The starting design is a 63-residue, three-helix minibinder set against an HTH tetR-type domain-containing protein from Pseudomonadota.

Target: MTESTSPRSVGRPRKEDTTPNVLDVVRKLVRERGYEAVSVNLVASEAGVAKQTLYRRWPGKAEIVLDAFLESASKADGLVYTGLEATLTKYLRGLFRHLEADGPAIRNLIASAQADADFLERFTNRFVEPRAGHLRAILHSALEAGDLPPHSDLNVLTDMVHGAFWYRLLTGKALDSAYAAALAKQVSVAVTA

Starting binder: MIKLSKEFWDEFIEKAKKAEKKEEIEAYYKISKKLQKELNGKDIYASYSLGFIYGKLQEIEKK

Here is the predicted structure of the unmutated complex.
Amino acid sequence: MTESTSPRSVGRPRKEDTTPNVLDVVRKLVRERGYEAVSVNLVASEAGVAKQTLYRRWPGKAEIVLDAFLESASKADGLVYTGLEATLTKYLRGLFRHLEADGPAIRNLIASAQADADFLERFTNRFVEPRAGHLRAILHSALEAGDLPPHSDLNVLTDMVHGAFWYRLLTGKALDSAYAAALAKQVSVAVTA
Amino acid sequence: MIKLSKEFWDEFIEKAKKAEKKEEIEAYYKISKKLQKELNGKDIYASYSLGFIYGKLQEIEKK
Repeated sequence: MTESTSPRSVGRPRKEDTTPNVLDVVRKLVRERGYEAVSVNLVASEAGVAKQTLYRRWPGKAEIVLDAFLESASKADGLVYTGLEATLTKYLRGLFRHLEADGPAIRNLIASAQADADFLERFTNRFVEPRAGHLRAILHSALEAGDLPPHSDLNVLTDMVHGAFWYRLLTGKALDSAYAAALAKQVSVAVTA
Repeated sequence: MIKLSKEFWDEFIEKAKKAEKKEEIEAYYKISKKLQKELNGKDIYASYSLGFIYGKLQEIEKK
């Protein structure tokens, strides 16, 4: 008796075909129920996959959830530096578009991180720090181009720029294209004038 | 233009995170700048690592 006589078992799609479905389910579950109500079992049930399929790719629910909300960031190319204001505007517009689409869910993840030290560490390392590093690299390019004062503290500048968007996200204010351009302009004026 | 694996970047960033001496952090910074230049600014992981390492360097230089 052959174990693989079924057409389904030969050449069938694997992980790549199910990953978008799982991440979409996870985004929906977080939006509807919040991070803390989501479990690997619930994700598996709602996505129609075996729990083992999930554990092959993700150690636990934190990684699944963070990948669901980091997907667009991990696909971004680096930005070519074309001047401080221009490059910041492109960066912030991309960031704001991503955050606006998932604002309520991201606010929930931030709240969950405050109550869970392990999740806070994972959130910081997978979501916060990559974005901070990217912005800091843009500011580093500005330093090398002479578009910032030579002693500019890039850690503080990163906090100032990202702090503005965290403030608006947390307080429910718009993160739109016009604000992104205005923020980039104001930062550029403040550091060069 | 060279293309580096995710495994390379994960290891590079992990080692840079563990660096504590100024001289070691400076060495990672020089490598990260060279990689950013060779990759023509288009590799997001090169940007992440450069930004992280430079931020680290600025902090240790304050002390």

Nothing here was measured at the bench; both structures and outcomes are computed.

Binder helix 3 lies along the target helix carrying Pro130, His134, Arg136 and His140, then continues toward target residues 152 to 155. From binder helix 2, Tyr29 hydrogen-bonds to target His140 and Lys33 pairs with target Glu144. The binder's loop between these helices meets target Gly78, while its Lys62 forms a salt bridge with target Asp153. This design is our first reference, and all mutations are in the binder.

## Variant 1

Asn40Pro/Lys42Leu/Gly51Glu/Tyr54Gln sharply reduces predicted binding. No reliable pose emerges. In the reference, Gly51 sits close enough for a backbone hydrogen bond to target Arg136, and Tyr54 covers target His140, Leu143 and Leu154. Crowding the first site and removing the ring from the second could both hurt, as could the loop changes.

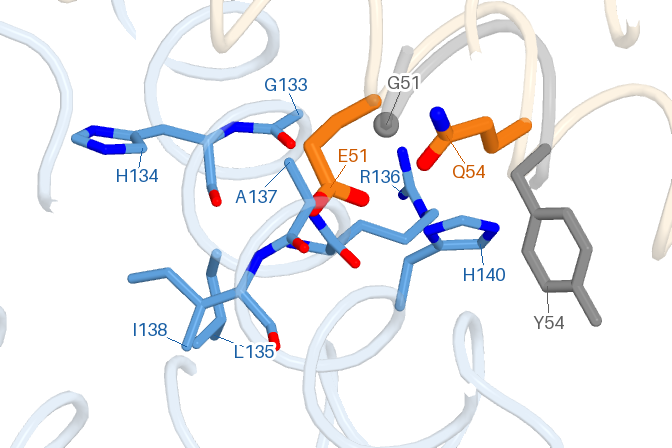
Gly51Glu/Tyr54Gln laid onto the reference pose near target Arg136 and His140, with old side chains gray, new ones orange and target residues blue. Dashes in these pictures mark polar contacts in a single prediction; the text goes by what most predictions agree on, which may be fewer bonds.

## Variant 2

If the binder undergoes Tyr29Asn/Gly41Tyr, the complex is expected to form far less readily. Its placement becomes uncertain. Asparagine probably cannot reach target His140 as Tyr29 does, and a ring at 41 may not fit where glycine skims target residues 78 to 80.

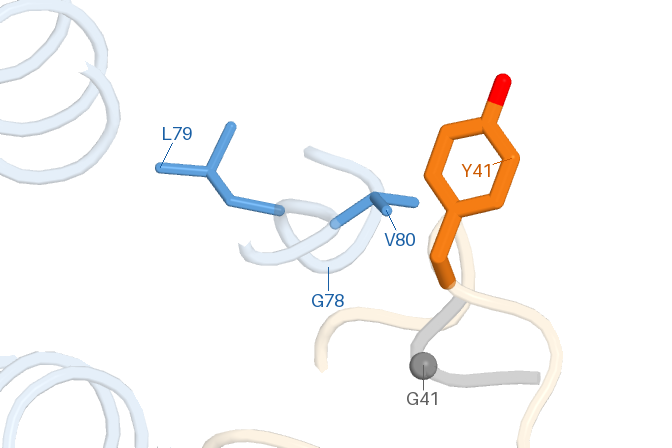
Gly41Tyr laid onto the reference pose beside target Gly78, Leu79 and Val80.

## Variant 3

With Tyr48Ile/Gly55Glu, modelled binding appears diminished. Tyr48 normally rests on target Pro130, and the Gly55 backbone hydrogen-bonds to target Asn155. Either mutation could disturb helix 3, but there is no dependable pose to inspect.

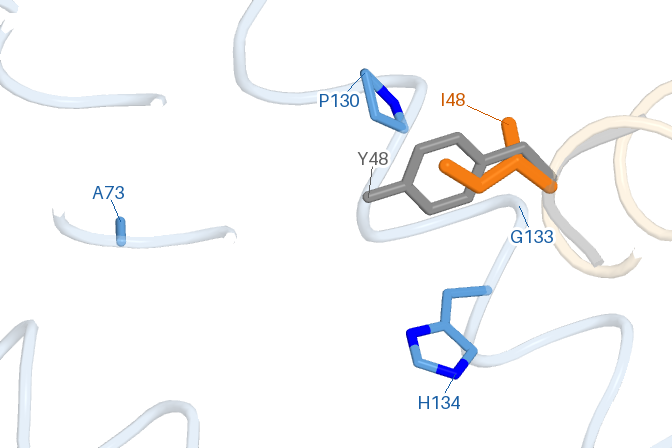
Tyr48Ile near target Pro130, Gly133 and His134.

## Variant 4

For Asp10Glu/Tyr48Gln, the predicted verdict is a large improvement. Residue 10 has no steady target contact either way, and Gln48 lies against target Pro130 as the tyrosine did. A slimmer polar side chain may sit more comfortably there, but the contacts do not explain the gain. This becomes the reference.

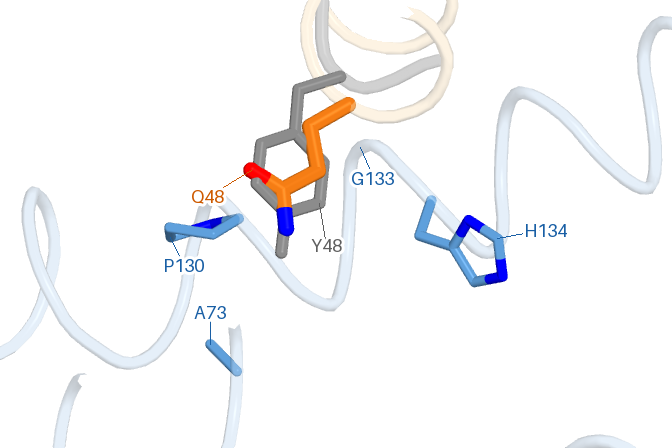
Tyr48Gln beside target Pro130 and His134.

## Variant 5

What Lys33Phe/Ile44Lys/Gln48Asn/Phe52Glu does to predicted binding is weaken it greatly. The binder no longer settles convincingly. Phenylalanine cannot keep the salt bridge to target Glu144, lysine brings charge where Ile44 meets target Ala76 and His134, and glutamate replaces a ring resting on acidic target Glu129. Shortening residue 48 may contribute too.

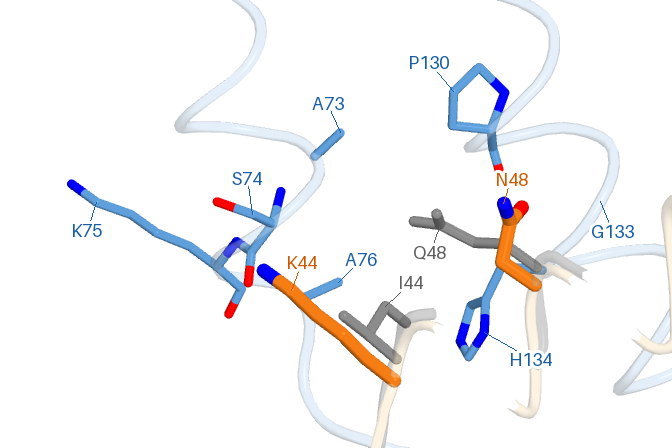
Ile44Lys/Gln48Asn laid onto the reference pose near target Ala76, Pro130 and His134.

## Variant 6

With Gly41Ala/Phe52Asp, the complex should form much less readily in the model. Asp52 gives up packing on target Glu129 for a salt bridge to target Arg136, but the pose shifts. Two backbone hydrogen bonds disappear, from binder 41 to target Leu79 and from binder Gly51 to target Arg136. The new charge pair seems poor compensation.

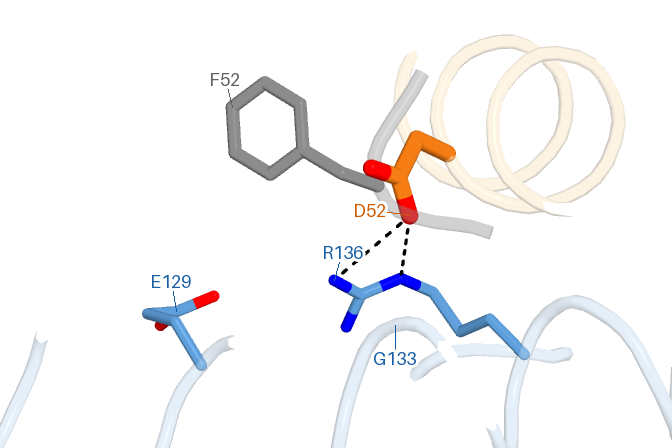
Phe52Asp with target Glu129, Gly133 and Arg136.

## Variant 7

In the presence of Leu39Ser/Gln58Glu, predicted binding is enhanced. Residue 39 stays off the interface. Gln58 hydrogen-bonded to the backbone of target Ser152 and Leu154; Glu58 instead engages the backbone of Leu154 and Asn155, plus the Asn155 side chain. A carboxylate is a good acceptor for such amide groups, which may outweigh repulsion from target Asp153. Binder Asn40 and Lys42 also settle against target Val80. We carry both mutations forward.

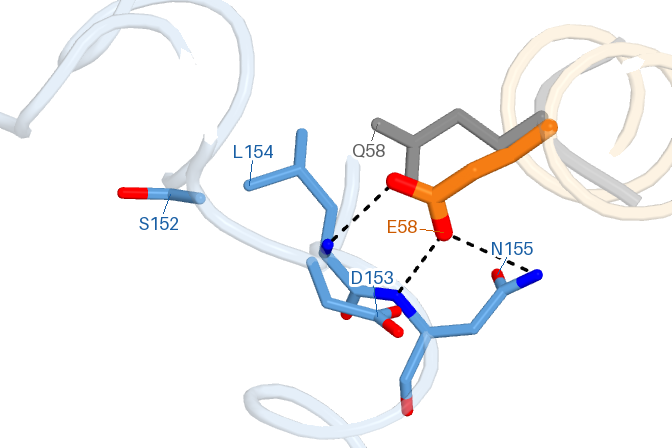
Gln58Glu against target Asp153, Leu154 and Asn155.

## Variant 8

If Phe8Glu/Gln36His/Ser47Ala/Ile53Thr is introduced, the computed verdict is improvement. Residues 8 and 53 make no steady target contact, and 36 and 47 only graze the target before and after. Binder Leu50 gains packing on target Ala137, so the helices may seat better, though no single mutation can be credited. This is the new reference.

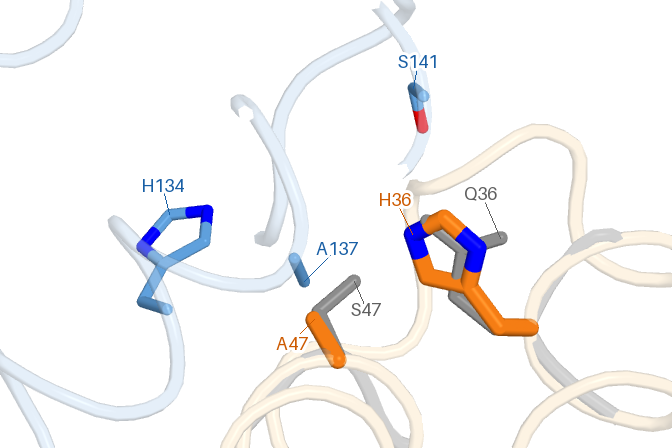
Ser47Ala/Gln36His near target His134, Ala137 and Ser141.

## Variant 9

Leu50Met/Glu58Asp lowers predicted binding. Methionine keeps leucine's contacts with target Ala137 and His140. Aspartate still hydrogen-bonds to target Asn155, but loses the backbone bonds and packing while remaining near target Asp153. Being one carbon shorter, it seems to pay for the charge with little return.

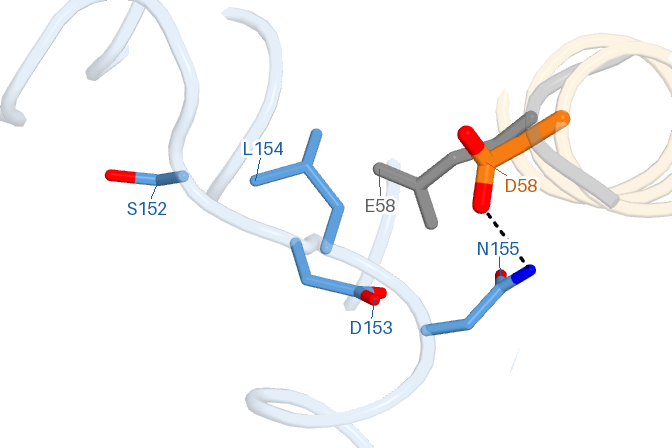
Glu58Asp beside target Asp153, Leu154 and Asn155.

## Variant 10

If the binder takes Ala47Ser/Leu50Phe, the modelled complex forms less readily. Ser47 grazes the target much as alanine does. Phe50 still touches target Ala137 and His140, but binder Tyr29 and Lys33 lose their hold on that histidine, suggesting that the larger ring displaces its neighbours.

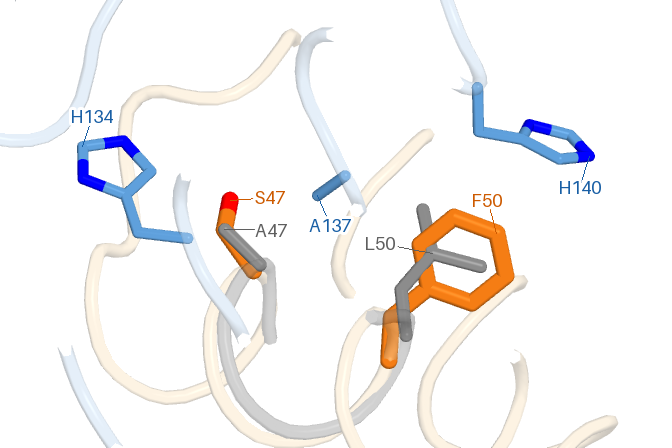
Leu50Phe/Ala47Ser facing target His134, Ala137 and His140.

## Variant 11

With Ala47Leu/Glu58Met, predicted binding appears greatly diminished. Met58 lies on target Asp153 and Leu154 but makes none of glutamate's hydrogen bonds. Leu47 adds packing on target His134 and Ala137, yet binder Leu50 leaves target His140, so the extra bulk may prop the helices apart.

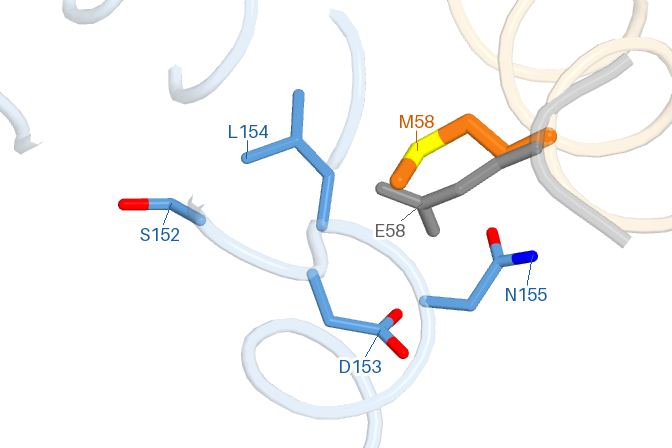
Glu58Met along target residues Ser152 to Asn155.

## Variant 12

For Ala47Ser/Tyr54Glu, the model's verdict is severe impairment. Residue 47 again only brushes the target. Glu54 hydrogen-bonds to target Arg136 and His140 but abandons target Leu154, and binder Tyr29 and Glu58 lose packing too. Polar bonds apparently cannot replace a ring spanning histidine and leucine.

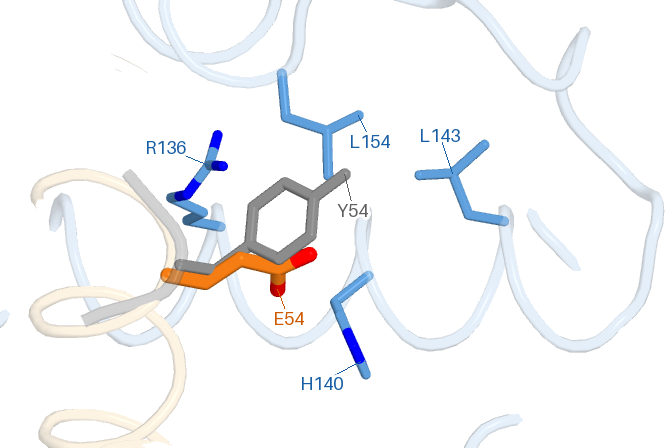
Tyr54Glu among target Arg136, His140, Leu143 and Leu154.

## Variant 13

The predicted effect of Asn40Asp/Lys42Arg/Gly55Leu/Glu58Asp is to reduce binding. Asp40 loosens from target Val80, Arg42 loses the backbone bond to target Gly78, and Asp58 again misses the target backbone. Leu55 does find room against target Arg136 and Asn155, but without glycine's backbone bond to the latter. The shared theme is lost hydrogen bonding.

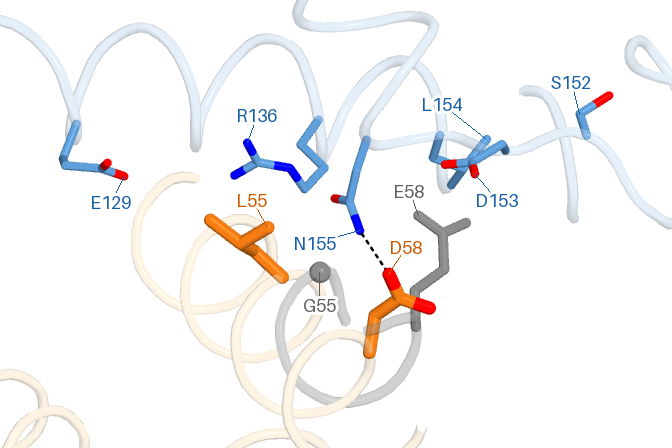
Glu58Asp/Gly55Leu near target Arg136, Asp153 and Asn155.

## Variant 14

With Lys17Ile/Lys42Asp/Gly51Pro/Glu59Ala, the complex is predicted to form far less readily. No trustworthy pose remains. Lys17 and Glu59 hardly touch the target in the reference, whereas Lys42 holds target Gly78 and Val80. Proline is the likeliest culprit, since it tends to kink a helix and here sits right against target Arg136.

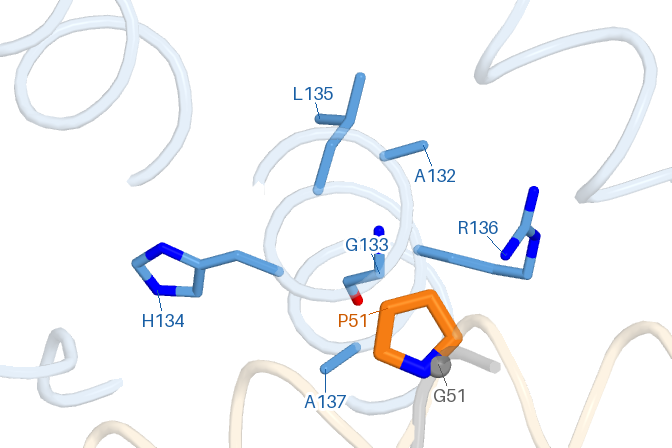
Gly51Pro laid onto the reference pose near target Gly133, Arg136 and Ala137.

## Variant 15

In the presence of Tyr29Glu/Gly51Leu, computed binding drops steeply. The model cannot place the binder with confidence. Target His140 loses its tyrosine partner, and leucine demands space beside target Arg136. All three replacements of Gly51 have now lost the pose, suggesting a tight fit, although each came with other mutations.

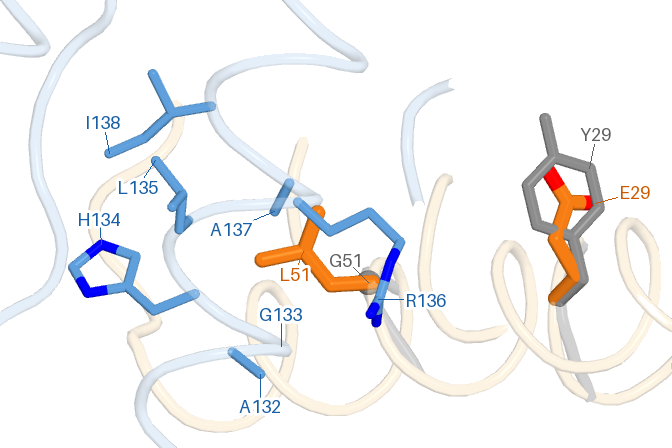
Gly51Leu/Tyr29Glu laid onto the reference pose, with target Gly133, Arg136 and Ala137.

## Variant 16

If Leu50Tyr/Gly55Ala is introduced, a large impairment is predicted. The pose is again unresolved. Position 55 accepted leucine earlier without losing the pose, so alanine's size alone is an unlikely cause. Tyrosine crowding target Ala137 and His140 would better fit what we saw with phenylalanine.

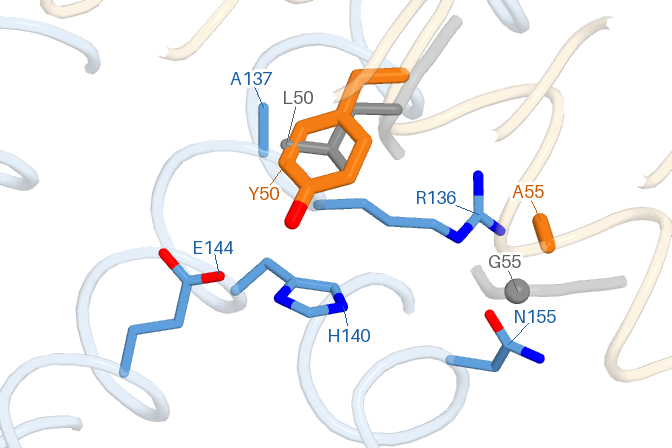
Leu50Tyr/Gly55Ala near target Ala137, His140 and Asn155.

## Variant 17

Lys17Asp/Lys33Glu/Asn40His/Lys62Ile weakens predicted binding. Glu33 still touches target His140 but now faces a like charge in target Glu144, and Ile62 drops the salt bridge to target Asp153. Light contacts at 17 and 40 also fade. Losing both charge pairs is the most plausible cause.

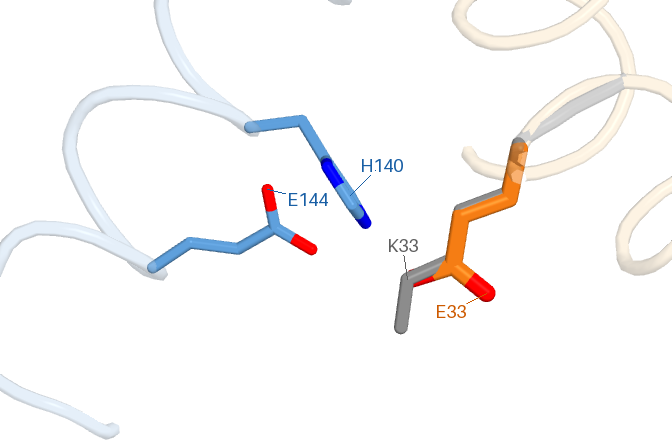
Lys33Glu beside target His140 and Glu144.

## Variant 18

If the binder undergoes Leu50Gln/Phe52Tyr, the complex is expected to form less readily. Tyr52 gains packing on target Glu129, while Gln50 trades leucine's packing on target Ala137 and His140 for a hydrogen bond to the histidine. That site seems to prefer a nonpolar filling.

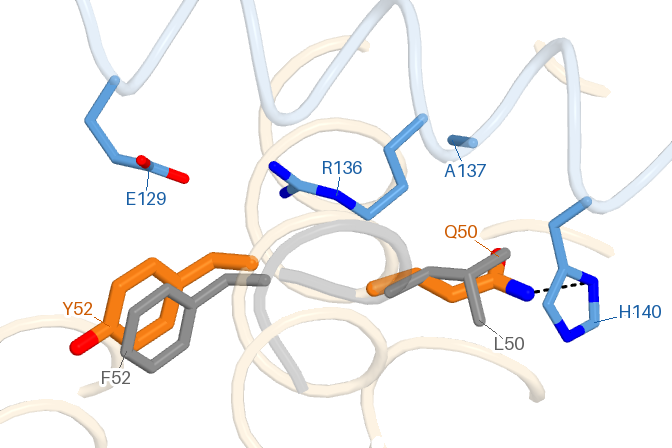
Leu50Gln/Phe52Tyr with target Glu129, Ala137 and His140.

## What the target wants

The best design overall is variant 8, with a confidently modelled interface and predicted binding far above the start. It carries Phe8Glu/Asp10Glu/Gln36His/Leu39Ser/Ser47Ala/Tyr48Gln/Ile53Thr/Gln58Glu.

Final binder: MIKLSKEEWEEFIEKAKKAEKKEEIEAYYKISKKLHKESNGKDIYAAQSLGFTYGKLEEIEKK

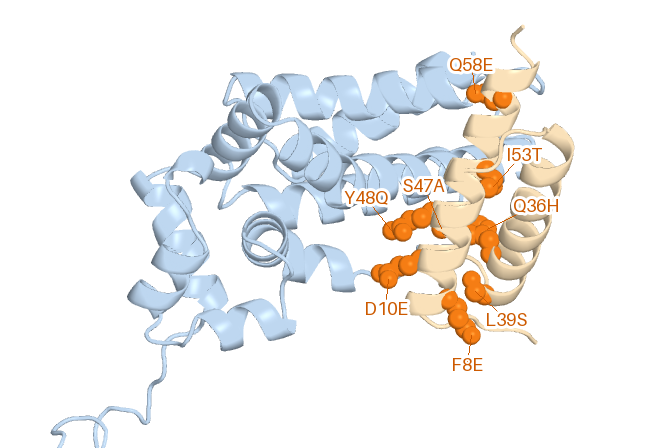
The final complex, target pale blue and binder pale orange, with side chains that differ from the start as orange spheres.

Every variant changed several residues, so preferences at single positions are inferences. The predictions favor surrounding target His140 with binder tyrosines at 29 and 54 and a medium-sized nonpolar leucine at 50. Along binder helix 3, they favor Ile44 against target His134, alanine at 47, glutamine against target Pro130 at 48, and glycines at 51 and 55 for close backbone approach.

Toward the edges, they favor Glu58 reaching the backbone of target Leu154 and Asn155, with Lys33 and Lys62 answering target Glu144 and Asp153. The binder's Asn40, Gly41 and Lys42 loop is best left intact against target residues 78 to 80.

The models argue against any side chain at 51, rings at 50, bulk at 47, acids at 33, 52 or 54, and a shorter or nonpolar residue at 58. A new salt bridge or hydrogen bond is not expected to help when it costs the packing and backbone contacts that seat the helix.